# Reading a minibinder interface on a uracil-DNA glycosylase-like domain

The target, a uracil-DNA glycosylase-like domain-containing protein from Gammaproteobacteria: MPNDTEVIIQLKEAYLDILSKTDFSKIYASPGLSGIFLACPDKSYFEAKRKVLFIGQEPKTWRTNCPIKNGAEVTQQLIQQAMSQTVHQSKLPAGKHKLLNFYRKCSLALSEGQPEIGHSAVYSNQFCMSFQRGSPKRSPAFKMIEELSNSLLEAQFTILKPDVAIFTTGSNRDKYIKNALNYSTIEVVVPRRLWHFQVNETHCFRINHPSARQSRKLKLSDYQDAAIERAKLYVPIRY

The starting design, a 68-residue minibinder: SQHRRQFKEHLKRLIRELEASGDNSAEAQRRLRFAKLILEYLDLRDRNGGSRGSVTDEEFEEELRRRR

Predicted starting complex, target first:
């Protein structure tokens, strides 16, 4: 029996419900918008000893290959295609891509029990759309994009039930996390650099984007390593 | 705080384990470096932040310069 599981079916059904209620004609009245990114777990996520959700800012590298875009009629088939494309792209070689390399690092370090699989974490985004290859904040459609993105992110947390979530969104986007999720702060470990909070039973760690500007002594990799070690402390593998 | 103390103890254990392992690989040295730096930051935070202040990474770097 395949382990593509009831969870993937539930996620697809939630995506169809959310997208069917979305007014695409109003959103795409604004030019410069990407297609819609949909996160999807690989089967290795379900086999991992820590279930990890990895959350970037917005879809930059997926823009040209998004099946769900302006003019698309949303169907279960199109949603499945978008979900399968996300899994495929998460498996592609990272090369010199800083965000994908950190995604691989998180998968390898946190998922345990699958030490050679660098795509066991679910790759997701805070915003499901980009505007002019960047943040959707300056789009005239931003309010609708934020509402859509919040619904998708909440569905991912509710259905995937990760043990750990890693946000690479930077401190300037914390208000959008706070609007999207029912969070409780555990500790601001390093102001603006490492925020530990909880959403239901998920331990969440927010750091800066891998391409963010660095201080001279504490490098981004130090905060990345600190987030990973702190996640191990709060979500230990039991004997 | 209790969370900061718990994380500091975790980092101390990691440092002891890495030093005891004899592993001189680049990865082990990188982990040792980051663990020691974060621990120093958290120690500084406890001395200064217990009065409600927060310590920025710039303030931490300045403090390290004064101590070296």
């Amino acid at each position: 029996m395949p382990n593509d599981t009831e969870v993937i079916i539930q996620l697809k059904e939630a995506y169809l419900d959310i997208l069917s209620k979305t007014d695409f004609s109003k959103i795409y009245a604004s030019p410069g918008l990407s297609g819609i990114f949909l996160a999807c777990p690989d089967k290795s996520y379900f086999e991992a000893k820590r279930k990890v959700l990895f959350i970037g800012q917005e879809p930059k590298t997926w823009r040209t290959n998004c099946p769900i875009k302006n003019g698309a009629e949303v169907t279960q088939q199109l949603i499945q295609q978008a979900m399968s494309q996300t899994v495929h792209q998460s498996k592609l070689p990272a090369g010199k891509h800083k965000l994908l390399n950190f995604y691989r690092k998180c998968s390898l370090a946190l998922s345990e029990g699958q030490p050679e699989i660098g795509h066991s974490a679910v790759y997701s985004n805070q915003f499901c759309m980009s505007f002019q290859r960047g943040s959707p904040k300056r789009s005239p459609a931003f309010k609708m994009i934020e509402e859509l993105s919040n619904s998708l992110l909440e569905a991912q947390f509710t259905i995937l039930k990760p043990d750990v979530a890693i946000f690479t969104t930077g401190s300037n986007r914390d208000k959008y996390i706070k609007n999207a999720l029912n969070y409780s702060t555990i500790e601001v470990v390093v102001p603006r650099r490492l925020w530990h909070f909880q959403v239901n039973e998920t331990h969440c760690f927010r750091i800066n984007h891998p391409s963010a500007r660095q201080s001279r002594k504490l490098k981004l990799s130090d905060y990345q390593d600190a987030a990973i070690e702190r996640a191990k402390l709060y979500v230990p593998i039991r004997y | 705080s209790q969370h900061r103390r718990q994380f500091k103890e975790h980092l101390k254990r990691l440092i002891r384990e890495l030093e005891a392992s004899g592993d001189n690989s680049a990865e082990a040295q990188r982990r040792l470096r980051f663990a020691k730096l974060i621990l120093e930051y958290l120690d500084l935070r406890d001395r200064n932040g217990g009065s409600r202040g927060s310590v920025t990474d710039e303030e931490f770097e300045e403090e390290l310069r004064r101590r070296r």

The binder's three helices met a site on the target made of a strand and loop (I186 to R193), another loop (S215 to L218) and a helical face (D222 to Y234), with K105 nearby. All structures and outcomes here were computed, and none was confirmed by experiment. Each variant carried two swaps and was compared with the parent, the best design up to that point.

## 1. F7→W and D57→A

In the binder's first helix, F7 packed against the target's V189, A226, R230 and L233. In its third, D57 formed a salt bridge with the target's R193. With both swapped, predicted affinity fell below the parent's.

W7 kept V189 and R230 but traded A226 and L233 for E229. A57 still touched R193 but had no charge to pair with it, a plausible cost, though the swaps could not be judged separately.

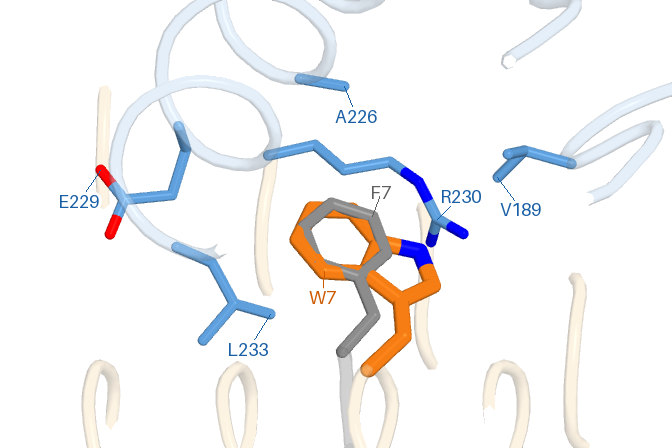
F7→W beside the target's V189, A226, E229, R230 and L233, with the old side chain gray, the new one orange and target residues blue. Here and below, any dashes link polar atoms that lie close in one sampled model; some don't hold up in repeat predictions, and the text doesn't count them.

## 2. R4→H and F34→N

The binder's R4 paired with the target's E187, while F34, in the second helix, lay against D222, D225, A226 and E229. Predicted binding was essentially unchanged, and the parent stayed.

H4 only grazed E187. N34 hydrogen-bonded to the backbone of D222 and packed on D225. A polar residue may have suited this acidic patch well enough to offset the lost salt bridge.

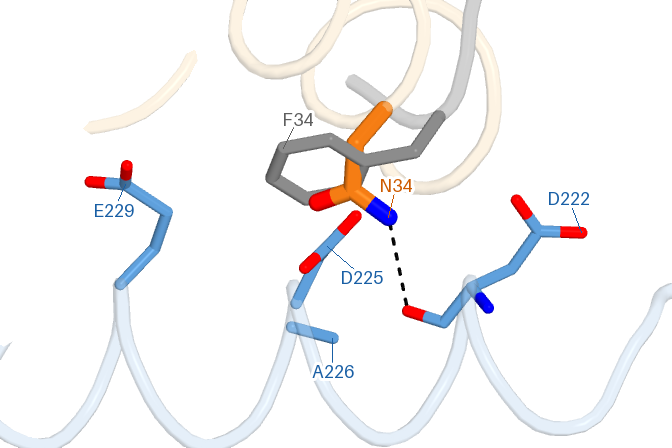
F34→N with the target's D222, D225, A226 and E229.

## 3. F34→S and L37→F

F34 covered that acidic patch on the target, and the binder's L37, a turn further along, touched the target's L218. This variant ranked above the parent in predicted binding, and both swaps were carried forward.

S34 hydrogen-bonded to the backbone of D222 and A226, while F37 spread across L218, D222 and Y223. The binder's D57 and E61 also gained packing on L218. The swaps may have been complementary, with serine fitting close to the target helix and the new ring filling space beside it.

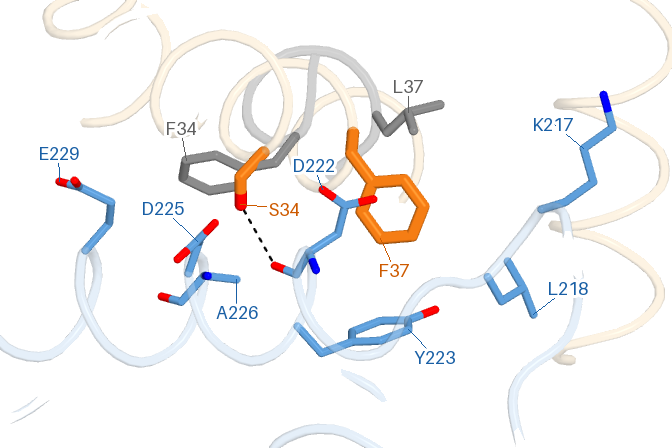
F34→S and L37→F among the target's K217, L218, D222, Y223, D225, A226 and E229.

## 4. R52→N and S54→P

Both positions lay in a binder loop, where R52 had no stable contact with the target and S54 rested on its P191. The computed verdict was worse binding.

Neither new residue held a contact, and the binder's R45 lost its hydrogen bonds to the backbone of the target's V188 and V189. Proline restricts backbone shape, so it may have rearranged the loop and disturbed the adjoining helix.

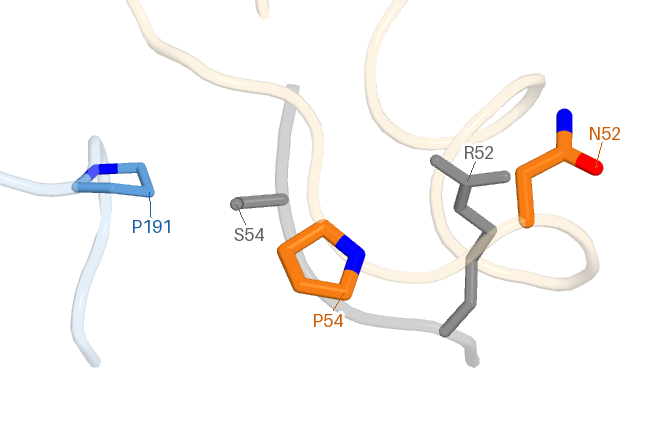
S54→P and R52→N with the target's P191.

## 5. Q6→I and S34→Y

The binder's Q6 packed on the target's L233 and hydrogen-bonded to Y234, and S34 bonded to the backbone of D222 and A226. Once these swaps were introduced, the modelled interaction weakened greatly.

I6 kept L233 but could not bond to Y234. Y34 gained a hydrogen bond to E229 but gave up serine's backbone bonds, and the binder's F37 lost D222. A large ring at 34 probably crowded this spot, although I6 may have contributed.

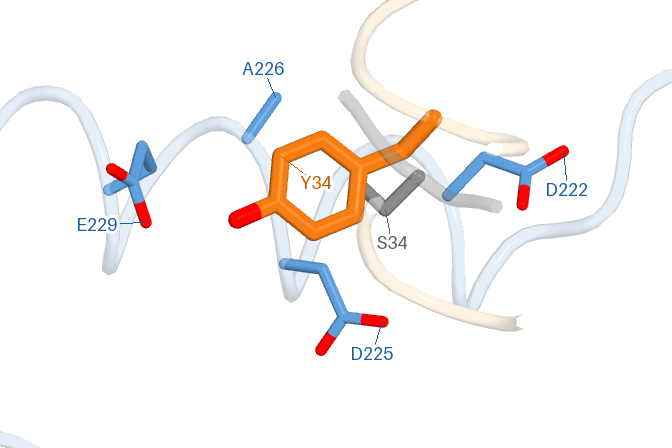
S34→Y against the target's D222, D225, A226 and E229.

## 6. S54→G and E61→D

The binder's S54 touched the target's P191, and E61, in the third helix, hydrogen-bonded to S215 and packed on K217 and L218. The model suggested that the swaps left affinity lower than before.

Neither replacement kept a stable contact, and the binder's F37 lost L218 and Y223. Aspartate retains glutamate's charge but is one carbon shorter, so reach probably mattered at 61. The more flexible glycine could also have loosened the loop.

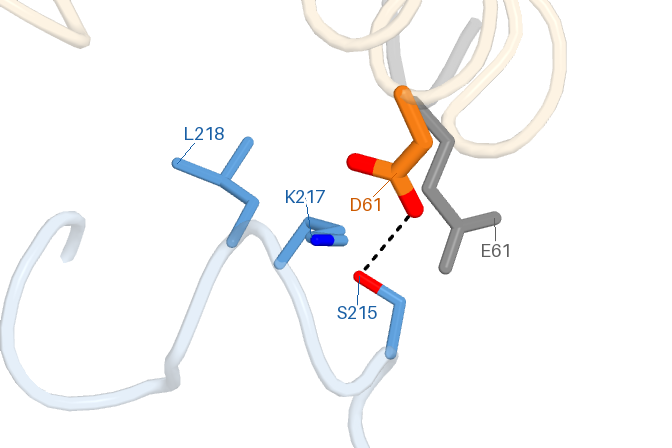
E61→D near the target's S215, K217 and L218.

## 7. F7→A and E61→T

These swaps replaced the binder's F7, which lay on the target's V189, R230 and L233, and E61, which met S215, K217 and L218. Predicted affinity dropped far below the parent's.

The binder could not be placed with confidence, so there were no new contacts to read. Both side chains were shortened, plausibly removing support at opposite ends of the interface.

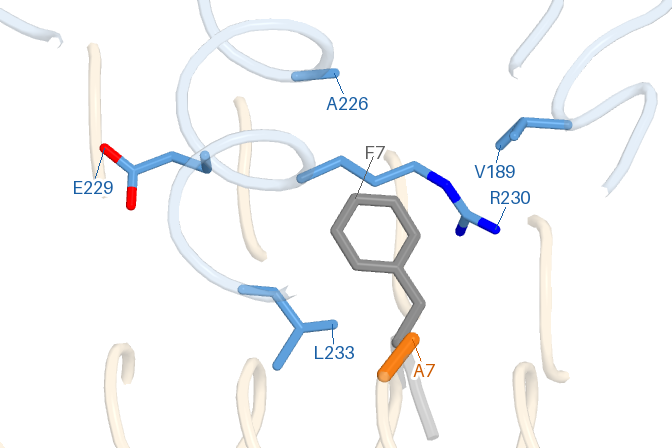
F7→A with the target's V189, A226, E229, R230 and L233.

## 8. Q6→E and L64→M

The binder's Q6 contacted the target's L233 and Y234, and L64, in the third helix, packed against K217. Predicted binding deteriorated.

E6 barely reached L233 and Y234, and M64 made no lasting contact. Glutamate matches glutamine in size but is charged and cannot donate a side-chain hydrogen bond. Since isoleucine had also lost the bond to Y234, the neutral amide may have been what suited this position.

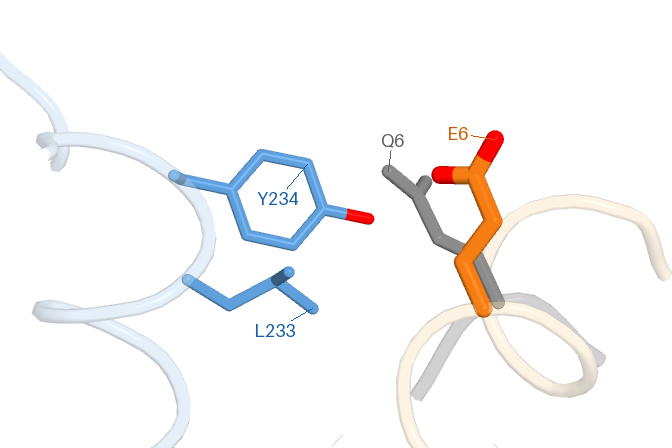
Q6→E beside the target's L233 and Y234.

## 9. R31→M and L64→Y

In the second helix, the binder's R31 formed a salt bridge with the target's E229, close to the like charge of K232. L64 lay on the target's K217. This variant ranked far below the parent as a predicted binder.

M31 only brushed D225 and E229, and Y64 found no stable partner. Removing the charge at 31 probably cost more in attraction to E229 than it saved in repulsion from K232, though Y64 may have shared the blame.

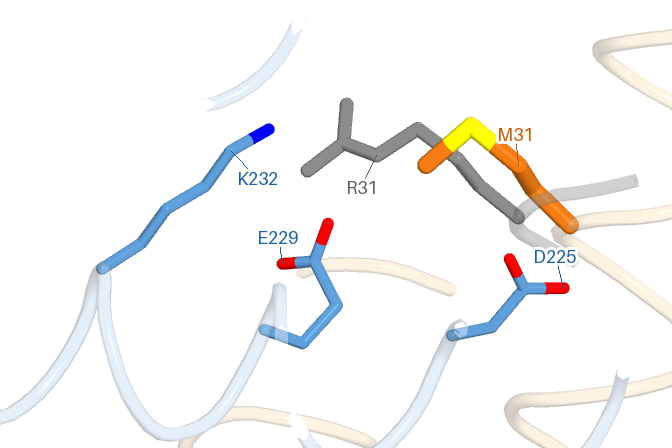
R31→M with the target's D225, E229 and K232.

## 10. R30→K and I38→L

The binder's R30 packed on and formed a salt bridge with the target's D225, near the positive K105. I38 touched the target's A226. The verdict on predicted binding was unfavorable.

K30 kept the salt bridge without the packing, and L38 still met A226, but the binder's F37 lost D222 and Y223. Even these conservative changes of shape may have shifted how the second helix sat.

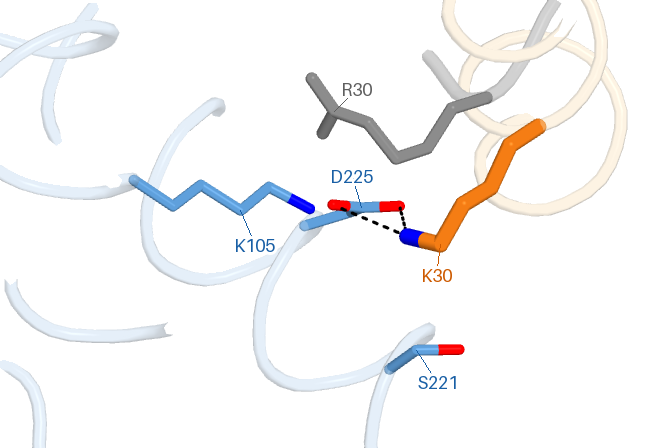
R30→K near the target's K105, S221 and D225.

## 11. H3→L and Y41→L

The binder's H3 packed on the target's I186 and Y234 and hydrogen-bonded to Y234, while Y41 lay on V190. With leucine at both positions, the modelled interaction weakened.

L3 kept that packing but bonded to Y234 through its backbone, and L41 touched V190 and Y223. Elsewhere some contacts formed and others broke, including that of the binder's F37 with L218. The contacts gave no clear explanation.

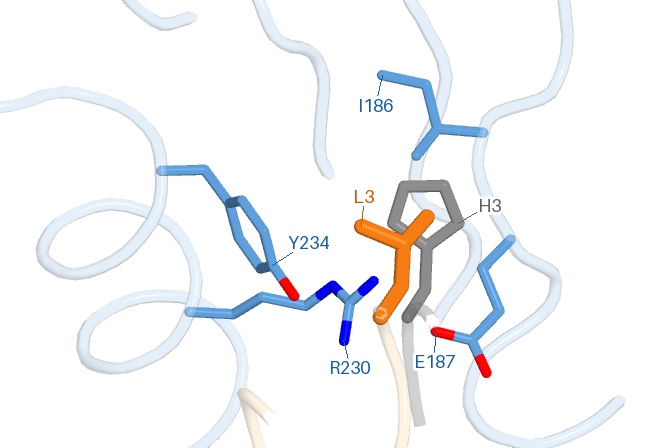
H3→L among the target's I186, E187, R230 and Y234.

## 12. H10→Y and R68→T

In the first helix, the binder's H10 packed on the target's L233. The terminal R68 sat near the like charge of the target's K217. The model suggested higher affinity than before, and this variant became the parent.

Y10 kept L233 while packing on and hydrogen-bonding to E229. T68 made no stable contact. Tyrosine's longer reach and the removal of a repulsion could each have helped, evidently outweighing the lost salt bridge between the binder's R30 and the target's D225.

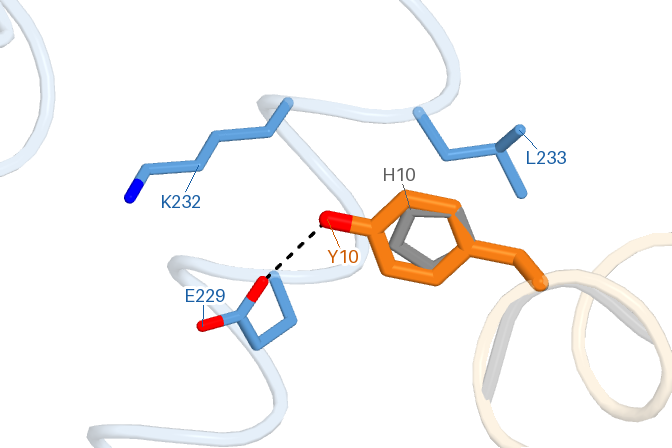
H10→Y with the target's E229, K232 and L233.

## 13. F7→W and T68→Q

The binder's F7 still lay on the target's V189, R230 and L233, and T68 had no regular partner. Predicted affinity was neither raised nor lowered appreciably, so the parent was kept.

W7 packed on V189, A226, E229 and R230, and Q68 just grazed K217. A larger aromatic ring thus seemed tolerable at 7. That pointed toward D57→A as the cost in variant 1, although the parents differed.

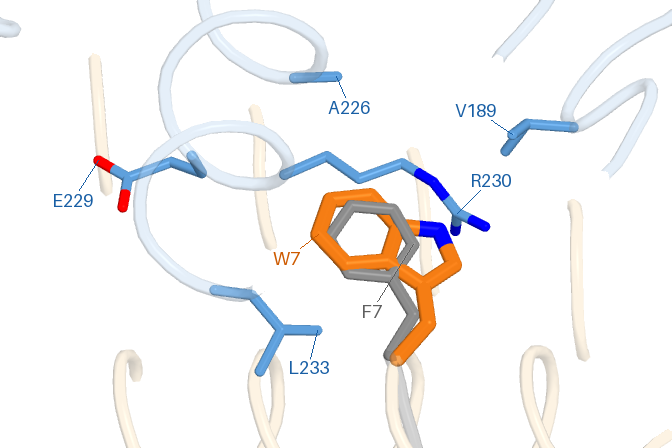
F7→W among the target's V189, A226, E229, R230 and L233.

## 14. F7→I and R33→Q

Here F7, with the same contacts, was swapped together with the binder's R33, which only brushed the target's D222. Predicted binding deteriorated sharply.

No reliable binding position emerged. Because R33 had made so little contact, F7→I was the likelier cause. Taken with the alanine and tryptophan variants, this suggested that position 7 needed a broad aromatic ring and that being hydrophobic was not enough.

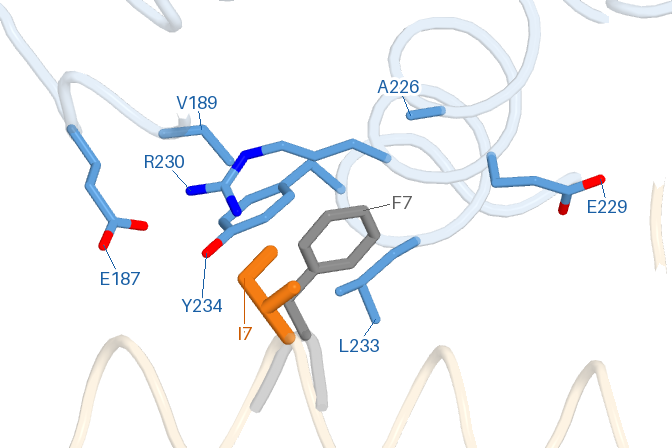
F7→I, with the variant laid onto the parent's pose, among the target's E187, V189, A226, E229, R230, L233 and Y234.

## 15. I38→L and E61→K

The binder's I38 touched the target's A226, and E61 engaged S215, K217 and L218. In the predictions, this variant ranked below the parent.

L38 again kept A226, while K61 retained only L218. Lysine had the length but could not accept a hydrogen bond, and it brought positive charge toward K217, a probable mismatch. I38→L had also appeared in the weaker variant 10, so it could not be cleared.

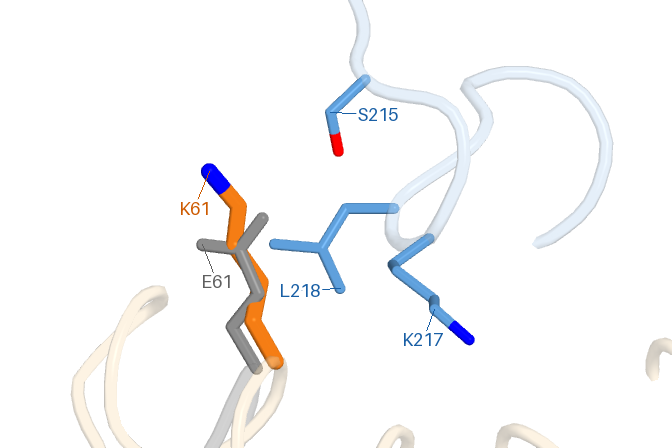
E61→K beside the target's S215, K217 and L218.

## 16. Y41→E and L64→E

The binder's Y41 packed on the target's V190, and L64 on K217. The computed verdict was roughly steady binding, and neither swap was carried forward.

The binder shifted on the target. E41 kept V190 and gained packing and a hydrogen bond with Y223, while E64 held no contact. The binder's S34 lost its bond to A226 and F37 lost L218, so gains and losses may have cancelled.

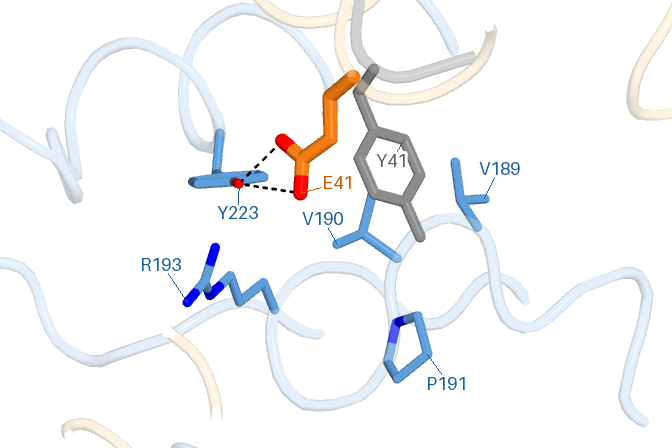
Y41→E with the target's V189, V190, P191, R193 and Y223.

## 17. R30→H and R45→P

The binder's R30 now only sat near the target's K105, while R45, in the second helix, hydrogen-bonded to the backbone of V188 and V189. Once both were swapped, the modelled interaction became much weaker.

H30 gained a hydrogen bond to D225, but P45 lost hold of the target strand and the binder's S34 lost its backbone bonds. Proline cannot donate hydrogen bonds and tends to disrupt helices, making it the likelier cause.

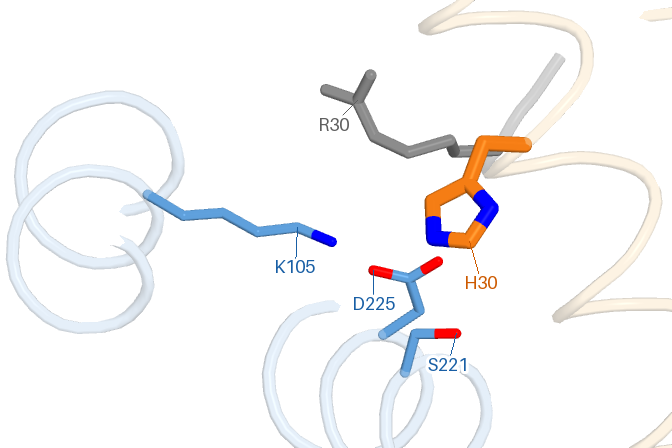
R30→H near the target's K105, S221 and D225.

## What the target wants from a binder

The best design was variant 12: SQHRRQFKEYLKRLIRELEASGDNSAEAQRRLRSAKFILEYLDLRDRNGGSRGSVTDEEFEEELRRRT

It carried F34→S, L37→F, H10→Y and R68→T, had a confidently modelled interface, and ranked far above the start in predicted binding.

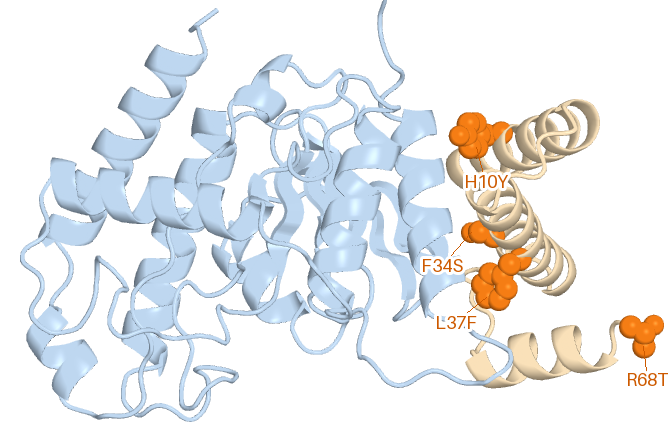
The whole final complex, with the target pale blue, the binder pale orange and side chains that differ from the start as orange spheres.

Because swaps came in pairs, preferences at single positions remained inferences. In the binder's first helix, the predictions favored an aromatic ring at 7 against the target's V189, R230 and L233, tyrosine at 10 reaching E229, and H3 and Q6 bonding to Y234.

In the second helix, they favored a small polar residue at 34 against the target's helical backbone, beside phenylalanine at 37 covering L218, D222 and Y223. They also favored keeping R31 for the target's E229, I38 for A226 and R45 for the backbone of V188 and V189. In the third, they favored aspartate at 57 for the target's R193 and glutamate at 61 to reach S215.

The predictions argued against a small or aliphatic residue at 7, bulk at 34 alongside F37, a shorter or positive side chain at 61, proline at 45 or 54, and probably positive charge near the target's K217.